The target is a polymerase beta nucleotidyltransferase domain-containing protein from Saganbacteria, and the chain studied here may be one domain of it. Enzymes of this family typically use aspartates to hold catalytic metal ions.

Target sequence: MVNPASEKILSDVKVIVLRVILNYLPQKNVFIFLFGSQVSKEEFSASDIDVGLLCDDKVDNSILVKIKDEIAEKVRTLRHIDLIDFNTVNDKLFLESALRRIIIWHETPKSKIYLDNLKKRLGV

The binder is a nanobody of 113 residues, numbered sequentially along the chain shown rather than by an antibody scheme.

Starting binder sequence: DVQLVESGGGLVQPGGSLRLSCAASESIFRGGRMAWYRQGPGEQRELVAVIDSGGRTNYADSVKGRFTISRDNAKNMVYLLMSNLRPEDTAVYYCNRPYHNPWGQGTQVTVSS

A model of the two together, with the target as the first chain:
Amino acid sequence: MVNPASEKILSDVKVIVLRVILNYLPQKNVFIFLFGSQVSKEEFSASDIDVGLLCDDKVDNSILVKIKDEIAEKVRTLRHIDLIDFNTVNDKLFLESALRRIIIWHETPKSKIYLDNLKKRLGV
Amino acid sequence: DVQLVESGGGLVQPGGSLRLSCAASESIFRGGRMAWYRQGPGEQRELVAVIDSGGRTNYADSVKGRFTISRDNAKNMVYLLMSNLRPEDTAVYYCNRPYHNPWGQGTQVTVSS
């Protein structure tokens, strides 16, 4: 269940997260999505905001750290932002759990197939 | 700061049971997805059970029906109830948030007659 205050916080977080990611990854086709508890009917408390990121390949670790640091600096909520580069995901079990339900935050014509390709590669 | 403490391991006979506990700091646990992993001798660490913030679970085929992951959000605790243990379950067991560092020290489970 999502109340109006939680929806506002999530919307504000989305704007900041998208801005930061796209600034660090200009000219990239990225697929960005919300997963986990924030898309669940049973969410009533402060929980992590789980954000998935997919490019055509793994994001360089030094860039990913900068993205995470800037998001943490700019987002002013009690909730932690858990950003995962899904090109690093190699556990079928995790992927199945994460993808039970998602909300797409950003995609391009090219990037919208990246998640399906990952699912195919891991047999999900 | 110690952020993850696994406990409850030990020596148990085949067919026996153990309950593992994981105390996680609020910064690791706080309403997020948690998991149990294991690493046997000479093997890579593998994911065995996942629980999301809403309590929904998923299990590796090798442990499905025998292991139960659970959580207590008020105490920042994650548990793994292991039943009908087999020698191949022998491993160091770790809890963590998936794709997160650092790891705790783990807790040893040895299934042997």

The site on the target combines two characters. One part is acidic, with D48, D50 and D82. The other is greasy, with F35, L93 and F94, and is edged by polar S37, E96 and S97 and by basic R100. In the starting binder, R97 forms salt bridges with the target's D48 and D82, R33 pairs with D50, and Y99 hydrogen-bonds to N90 and D91. All structures here are models, and every effect on binding is a prediction from scoring those modelled interfaces, not a measurement.

Each mutant is compared with the reference, the best binder so far; the starting binder is the first.

## Mutant 1: G31→W and R33→Y

Predicted binding of the target after G31→W and R33→Y improves, and this mutant becomes the reference. Both substitutions are in CDR1. G31 only grazes the target, whereas W31 packs against A46 and S47. R33 stacks on F35 and F94 and pairs with D50; Y33 gives up that salt bridge but keeps both phenylalanines and adds G36 and S97. An aromatic ring probably suits this greasy patch better than a charged chain, though the two changes are not separated.

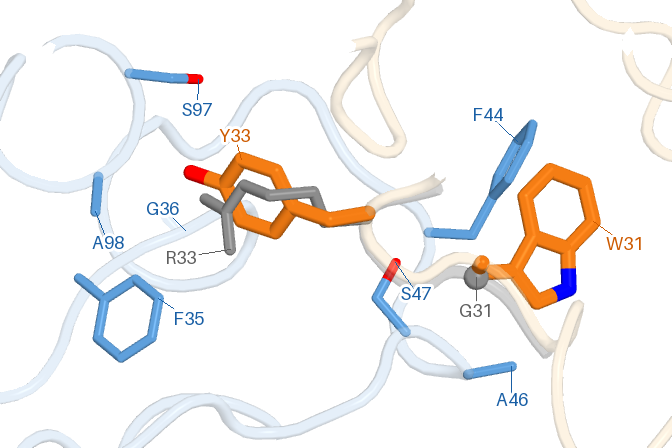
R33→Y and G31→W, old side chains in gray and new ones in orange, with target residues F35, G36, F44, A46, S47, S97 and A98 in blue. Each close-up shows one of several predicted models, with close polar atoms joined by dashes; the description keeps to bonds found in a majority of the models.

## Mutant 2: R30→G and Y33→R

The pair R30→G and Y33→R is a large predicted loss for binding, so the reference stands. In the reference, R30 of CDR1 lies loosely near the target's D48 and H80, while Y33 packs on F35, G36, F94 and S97. The mutant yields no reliable model, so its new contacts cannot be read. Losing the aromatic ring at 33 is a likely contributor, but R30→G may share the cost.

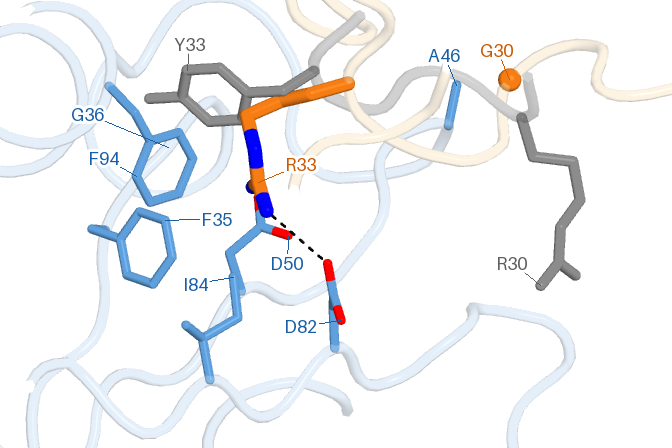
Y33→R and R30→G, with target residues F35, G36, A46, D50, D82, I84 and F94.

## Mutant 3: S53→N and Y99→F

When S53→N and Y99→F are applied, contact with the target is expected to weaken greatly; the reference is kept. In CDR2, S53 hydrogen-bonds to the target's S37, and N53 does not. In CDR3, Y99 packs on V89, D91 and F94 and hydrogen-bonds to N90 and D91. F99 still packs on V89 and F94, and reaches I84, but makes none of those hydrogen bonds. Phenylalanine lacks tyrosine's hydroxyl, so lost polar contact probably matters. The binder's H100 also loses its hydrogen bond to D82.

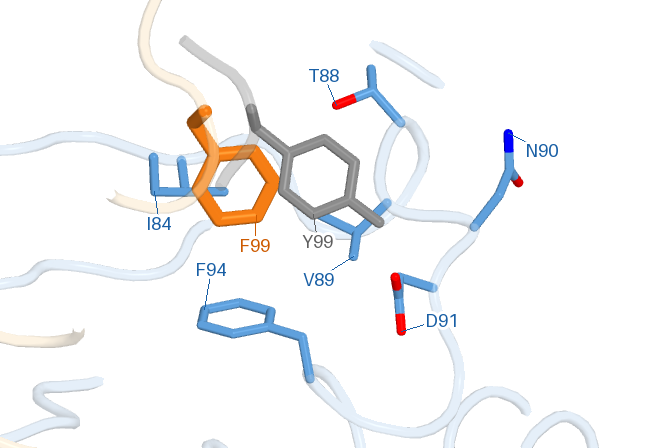
Y99→F, with target residues I84, T88, V89, N90, D91 and F94.

## Mutant 4: G32→R and P98→I

Applied to the reference, G32→R and P98→I are predicted to disfavor binding, and neither is carried forward. R32, in CDR1, gains much on paper: a salt bridge with the target's D50 and hydrogen bonds to S47 and the backbone of D48. It also sits near R79, a like charge. In CDR3, I98 packs on F94 just as P98 does. Meanwhile W31 loses S47 and Y33 loses G36. The bulky arginine may disturb its aromatic neighbors, offsetting its new contacts.

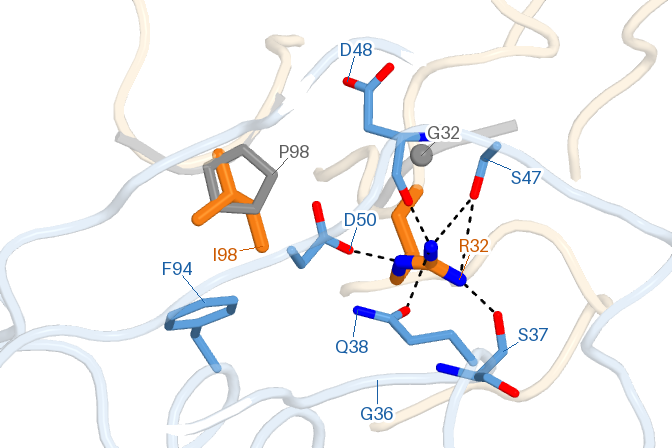
G32→R and P98→I, with target residues G36, S37, Q38, S47, D48, D50 and F94.

## Mutant 5: S53→K and H100→N

For the mutant with S53→K and H100→N, the upshot is that it is predicted to bind the target far worse. The reference remains in place. K53 exchanges the hydrogen bond to the target's S37 for a salt bridge with D50 and a hydrogen bond to the backbone of D48. In CDR3, H100 hydrogen-bonds to D82, and N100 has no lasting contact. The loss at 100 may contribute, but the contacts do not fully explain so large a drop.

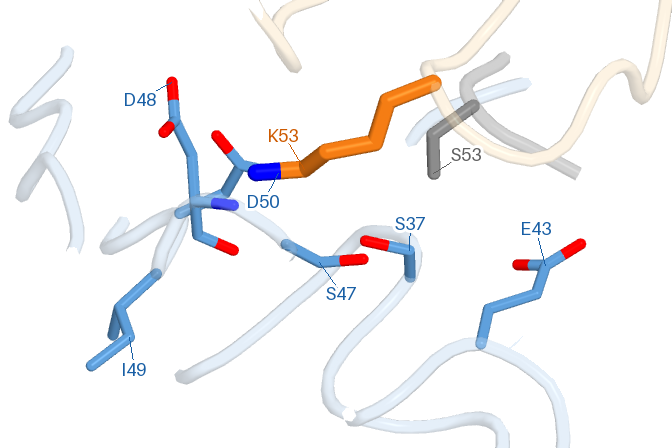
S53→K, with target residues S37, E43, S47, D48, I49 and D50.

## Mutant 6: G54→T and Y59→Q

Predicted binding of the target after G54→T and Y59→Q remains comparable, and the reference is unchanged. Both positions are in CDR2. Neither G54 nor T54 has a stable contact with the target, and both Y59 and Q59 merely brush L93. Residues this peripheral probably leave the main interface undisturbed.

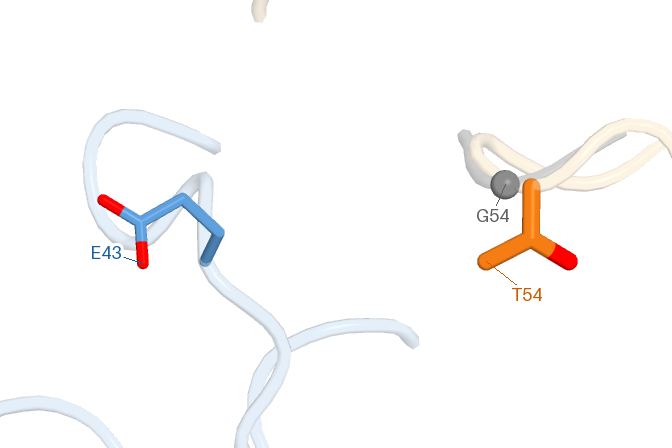
G54→T, with target residue E43.

## Mutant 7: Y33→N and R56→E

The pair Y33→N and R56→E is a predicted loss for binding, and the reference stays. N33 keeps only light contact with the target's F35, G36, F94 and S97, where Y33 packs firmly. In CDR2, R56 lies against R100 despite their like charges, and E56 turns that contact into a salt bridge. N58 loses its hydrogen bond to the backbone of L93. The likely cost is at 33, where a small polar side chain cannot replace an aromatic ring.

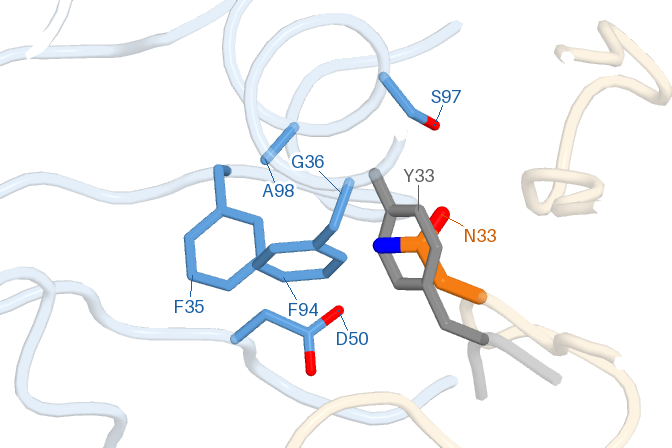
Y33→N, with target residues F35, G36, D50, F94, S97 and A98.

## Mutant 8: R56→Q and P98→L

When R56→Q and P98→L are applied, contact with the target should weaken greatly, so both are set aside. Q56 replaces the like-charged approach to the target's R100 with a hydrogen bond, and L98 packs on F94 as P98 does. Elsewhere, Y99 loses its hydrogen bonds to the backbones of N90 and D91, and W31 loses S47. The disrupted Y99 may account for part of the drop, but which substitution disturbs it is unclear.

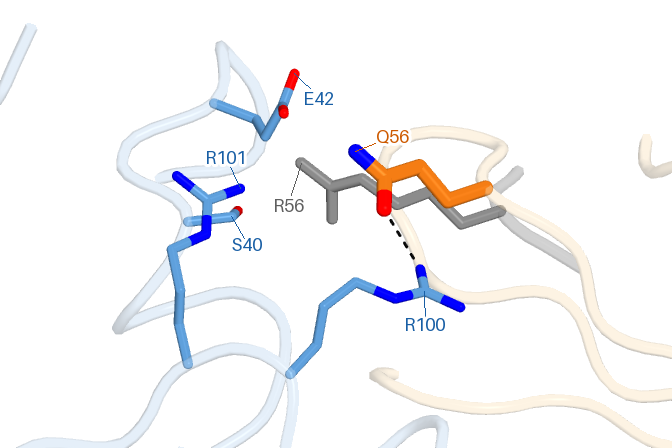
R56→Q, with target residues S40, E42, R100 and R101.

## Mutant 9: Y33→L and Y99→V

Applied to the reference, Y33→L and Y99→V are predicted to disfavor binding strongly, and the reference does not move. Y33 covers the target's F35, G36, F94 and S97; Y99 packs on V89, D91 and F94 and hydrogen-bonds to N90 and D91. No dependable model exists for the mutant. Leucine and valine are hydrophobic but have neither a ring nor a hydroxyl, which probably makes them poor replacements, although the two effects cannot be divided.

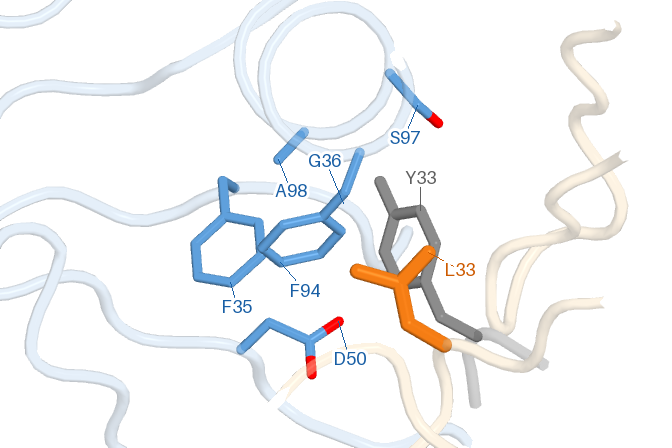
Y33→L, with target residues F35, G36, D50, F94, S97 and A98.

## Mutant 10: N58→I and R97→H

For the mutant with N58→I and R97→H, the prediction is that it binds the target far worse; the reference is retained. N58 of CDR2 packs on the target's L93 and hydrogen-bonds to its backbone and to E96. R97 of CDR3 forms salt bridges with D48 and D82. The mutant again lacks a trustworthy model. Isoleucine cannot hydrogen-bond through its side chain, and histidine carries less positive charge, so either change could plausibly hurt.

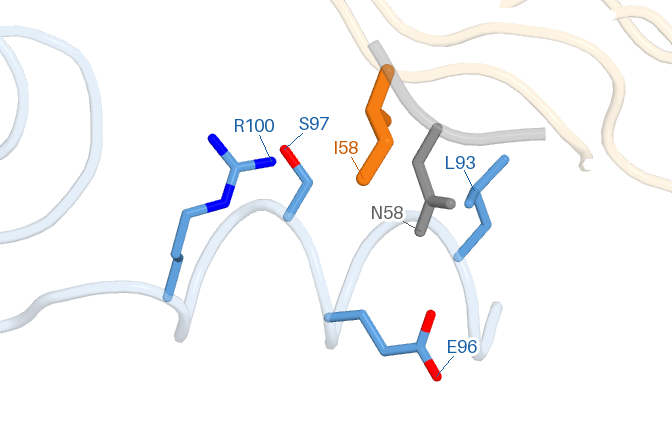
N58→I, with target residues L93, E96, S97 and R100.

## Mutant 11: F29→G and N101→S

Predicted binding of the target after F29→G and N101→S improves, and this mutant becomes the new reference. Neither F29 of CDR1 nor N101 of CDR3 has a stable contact with the target. G29 just grazes S47, and S101 has no lasting contact. Nearby, R30 now packs on S47 and forms a backbone-to-backbone hydrogen bond with D48, while W31 loses S47. The effect may be indirect, through the shape of CDR1, but the contacts do not settle it.

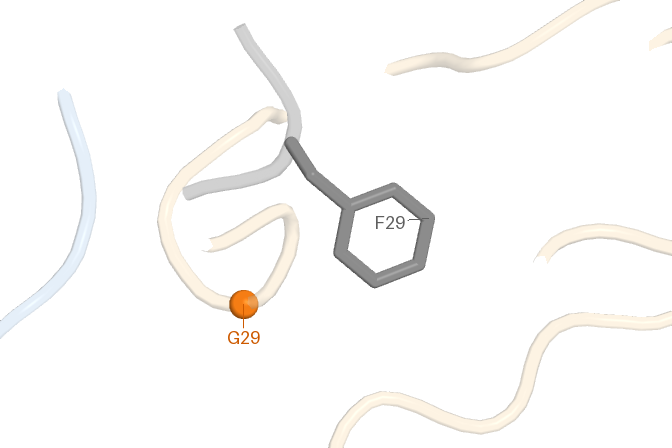
F29→G, with the old binder laid onto the new pose and no target residue close enough to be drawn.

## Mutant 12: D52→E and G54→S

The pair D52→E and G54→S is predicted to be binding-neutral, so the reference is kept. In CDR2, D52 forms a salt bridge with the target's R100. E52, with the same charge on a longer chain, only grazes R100 and S97. S54 lightly touches F44, where G54 has no stable contact. N58 also loses its hydrogen bond to the backbone of L93. The salt bridge from 52 therefore seems to add little here.

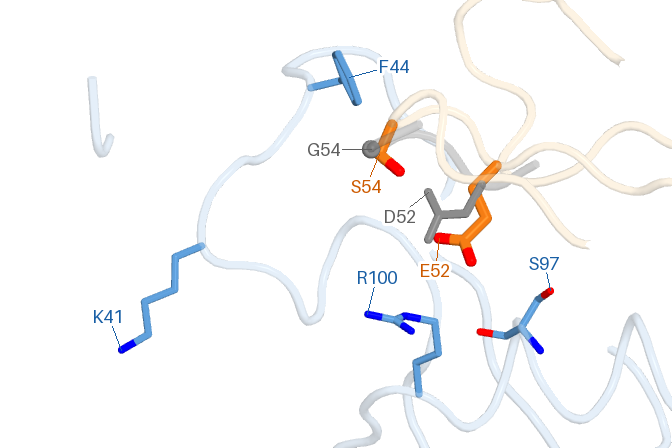
D52→E and G54→S, with target residues K41, F44, S97 and R100.

## Mutant 13: N58→K and P98→I

When N58→K and P98→I are applied, contact with the target is expected to weaken greatly, and the reference holds. K58 still packs on the target's L93 and now on E96, but it loses the hydrogen bonds to both and brings a positive charge near R100. I98 keeps the packing on F94. That like charge and the lost hydrogen bonds are the plainest candidates for the cost, though P98→I is not cleared.

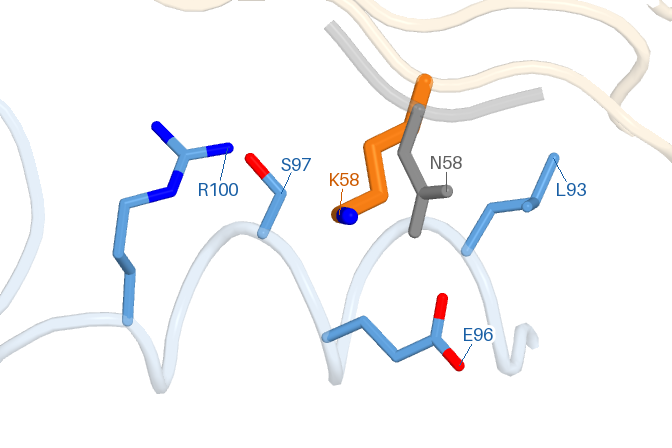
N58→K, with target residues L93, E96, S97 and R100.

## Mutant 14: G32→S and Y33→F

Applied to the reference, G32→S and Y33→F are predicted to favor binding, and the mutant takes over as reference. S32 packs on the target's G36 and hydrogen-bonds to S37, its backbone and D50, where G32 barely makes contact. F33 keeps all of Y33's packing, on F35, G36, F94, S97 and A98. The salt bridge from D52 to R100 disappears, as does the hydrogen bond from Y99 to the N90 side chain. A small polar group at 32 probably helps, and the hydroxyl at 33 appears dispensable.

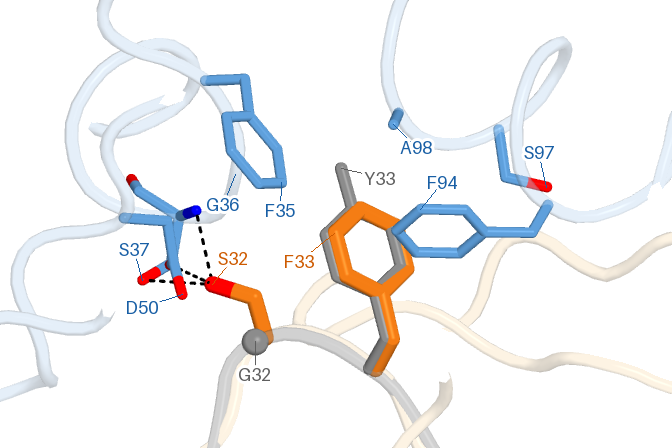
Y33→F and G32→S, with target residues F35, G36, S37, D50, F94, S97 and A98.

## Mutant 15: R30→G and N58→F

For the mutant with R30→G and N58→F, the expectation is that it binds the target worse, and the reference stays. G30 retains the backbone hydrogen bond to the target's D48 but loses the salt bridge made by R30. F58 packs on L93 and S97 without N58's hydrogen bonds to E96 and the backbone of L93. Lost polar and charged contacts probably outweigh the added hydrophobic packing.

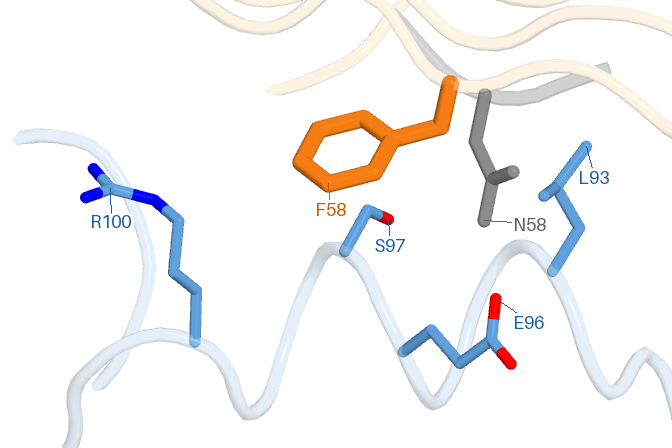
N58→F, with target residues L93, E96, S97 and R100.

## Mutant 16: P98→D and Y99→F

Predicted binding of the target after P98→D and Y99→F deteriorates greatly, and the reference is unchanged. P98 packs on the target's F94, and D98 has no stable contact. F99 loses every lasting contact of Y99, including the hydrogen bonds to the backbones of N90 and D91. F33 also comes away from F94. A negative charge is probably unwelcome beside this acidic, greasy surface, but the two substitutions are not separated.

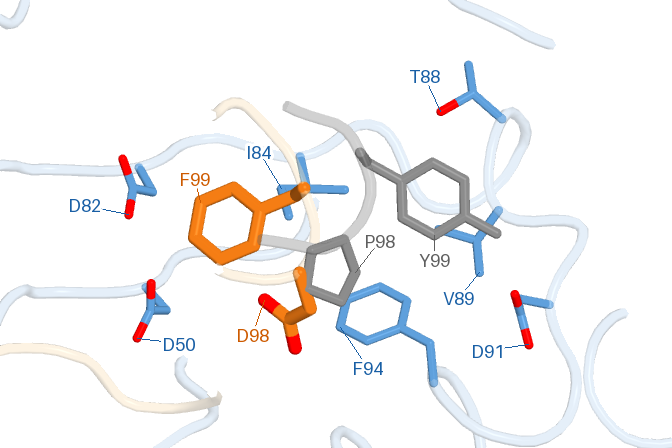
Y99→F and P98→D, with target residues D50, D82, I84, T88, V89, D91 and F94.

## Mutant 17: P98→E and Y99→V

The pair P98→E and Y99→V is a large predicted loss for binding, so neither is adopted. E98 gives up the packing on the target's F94 and sits near D50 and D82, which share its negative charge. V99 keeps none of Y99's stable contacts, and H100 loses its hydrogen bond to D82. Charge repulsion at 98 is a likely contributor, alongside the loss of the tyrosine.

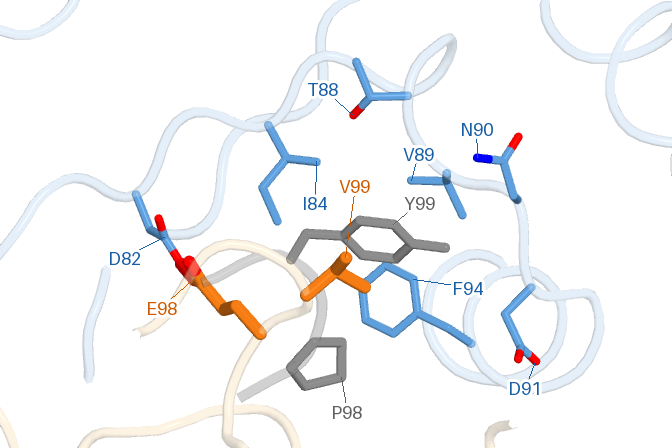
Y99→V and P98→E, with target residues D82, I84, T88, V89, N90, D91 and F94.

## Mutant 18: S32→Q and R97→Y

When S32→Q and R97→Y are applied, contact with the target should weaken greatly, and the reference remains. Q32 still packs on the target's G36 and hydrogen-bonds to S37, but loses the hydrogen bond to D50. Y97 keeps a hydrogen bond to D82 but neither salt bridge. N58 also loses its packing on L93. Replacing a positive charge that faces two aspartates is probably costly.

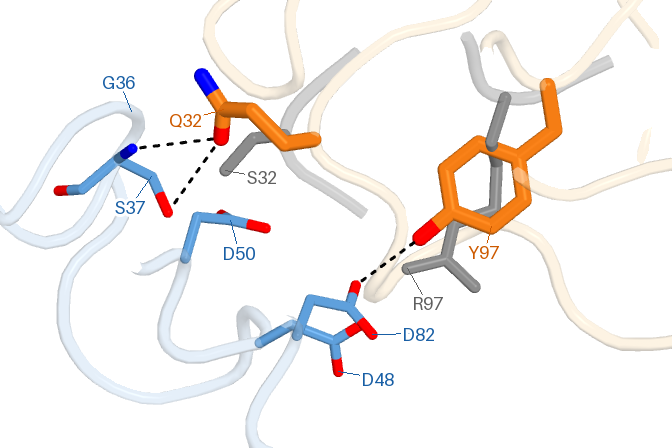
S32→Q and R97→Y, with target residues G36, S37, D48, D50 and D82.

The best binder overall is therefore the mutant that adds G32→S and Y33→F to the earlier gains. It is predicted to bind far better than the starting binder, from which it differs by F29→G, G31→W, G32→S, R33→F and N101→S.

Final binder sequence: DVQLVESGGGLVQPGGSLRLSCAASESIGRWSFMAWYRQGPGEQRELVAVIDSGGRTNYADSVKGRFTISRDNAKNMVYLLMSNLRPEDTAVYYCNRPYHSPWGQGTQVTVSS

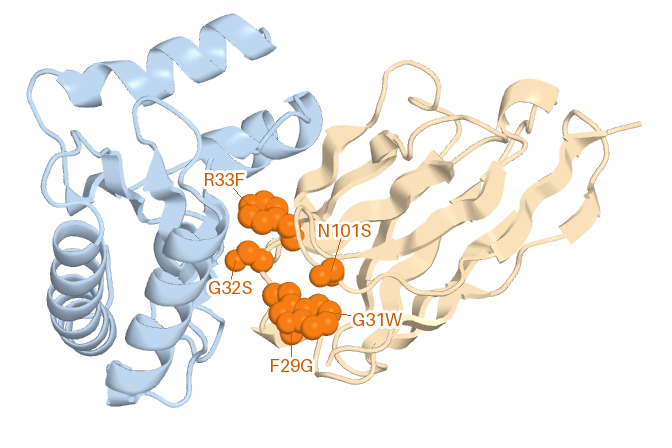
The whole final complex, with the target in pale blue, the binder in pale orange, and the side chains that differ from the start as orange spheres.

## What this target favors in a binder

The predictions favor an aromatic side chain at binder position 33, against the target's F35 and F94. Tyrosine and phenylalanine both serve, while arginine, asparagine and leucine appear only in weaker binders. Position 32 seems to suit a small polar residue such as serine, near S37 and D50; arginine and glutamine there accompany losses.

In CDR3, the predictions favor arginine at 97, facing D48 and D82, and tyrosine at 99, packing on F94 and hydrogen-bonding around N90 and D91. Every mutant altered at either position is far worse, always with a second substitution present. Proline at 98 is also best kept: acids there lose F94, and isoleucine or leucine keep it without any predicted gain.

In CDR2, asparagine at 58 combines packing on L93 with hydrogen bonds, and isoleucine, lysine and phenylalanine all accompany losses. Serine at 53 and arginine at 56 also look worth keeping, with less certainty. Positions 54 and 59 tolerate the changes tried, and the salt bridge from D52 to R100 seems expendable.

What to avoid, then, is negative charge near the aspartates, loss of the aromatic ring at 33, and trading the hydrogen bonds of N58 or Y99 for purely greasy contact. A new salt bridge alone is no guarantee, as the mutants with R32, K53 and E56 show. The benefits of W31, G29 and S101 remain less well explained.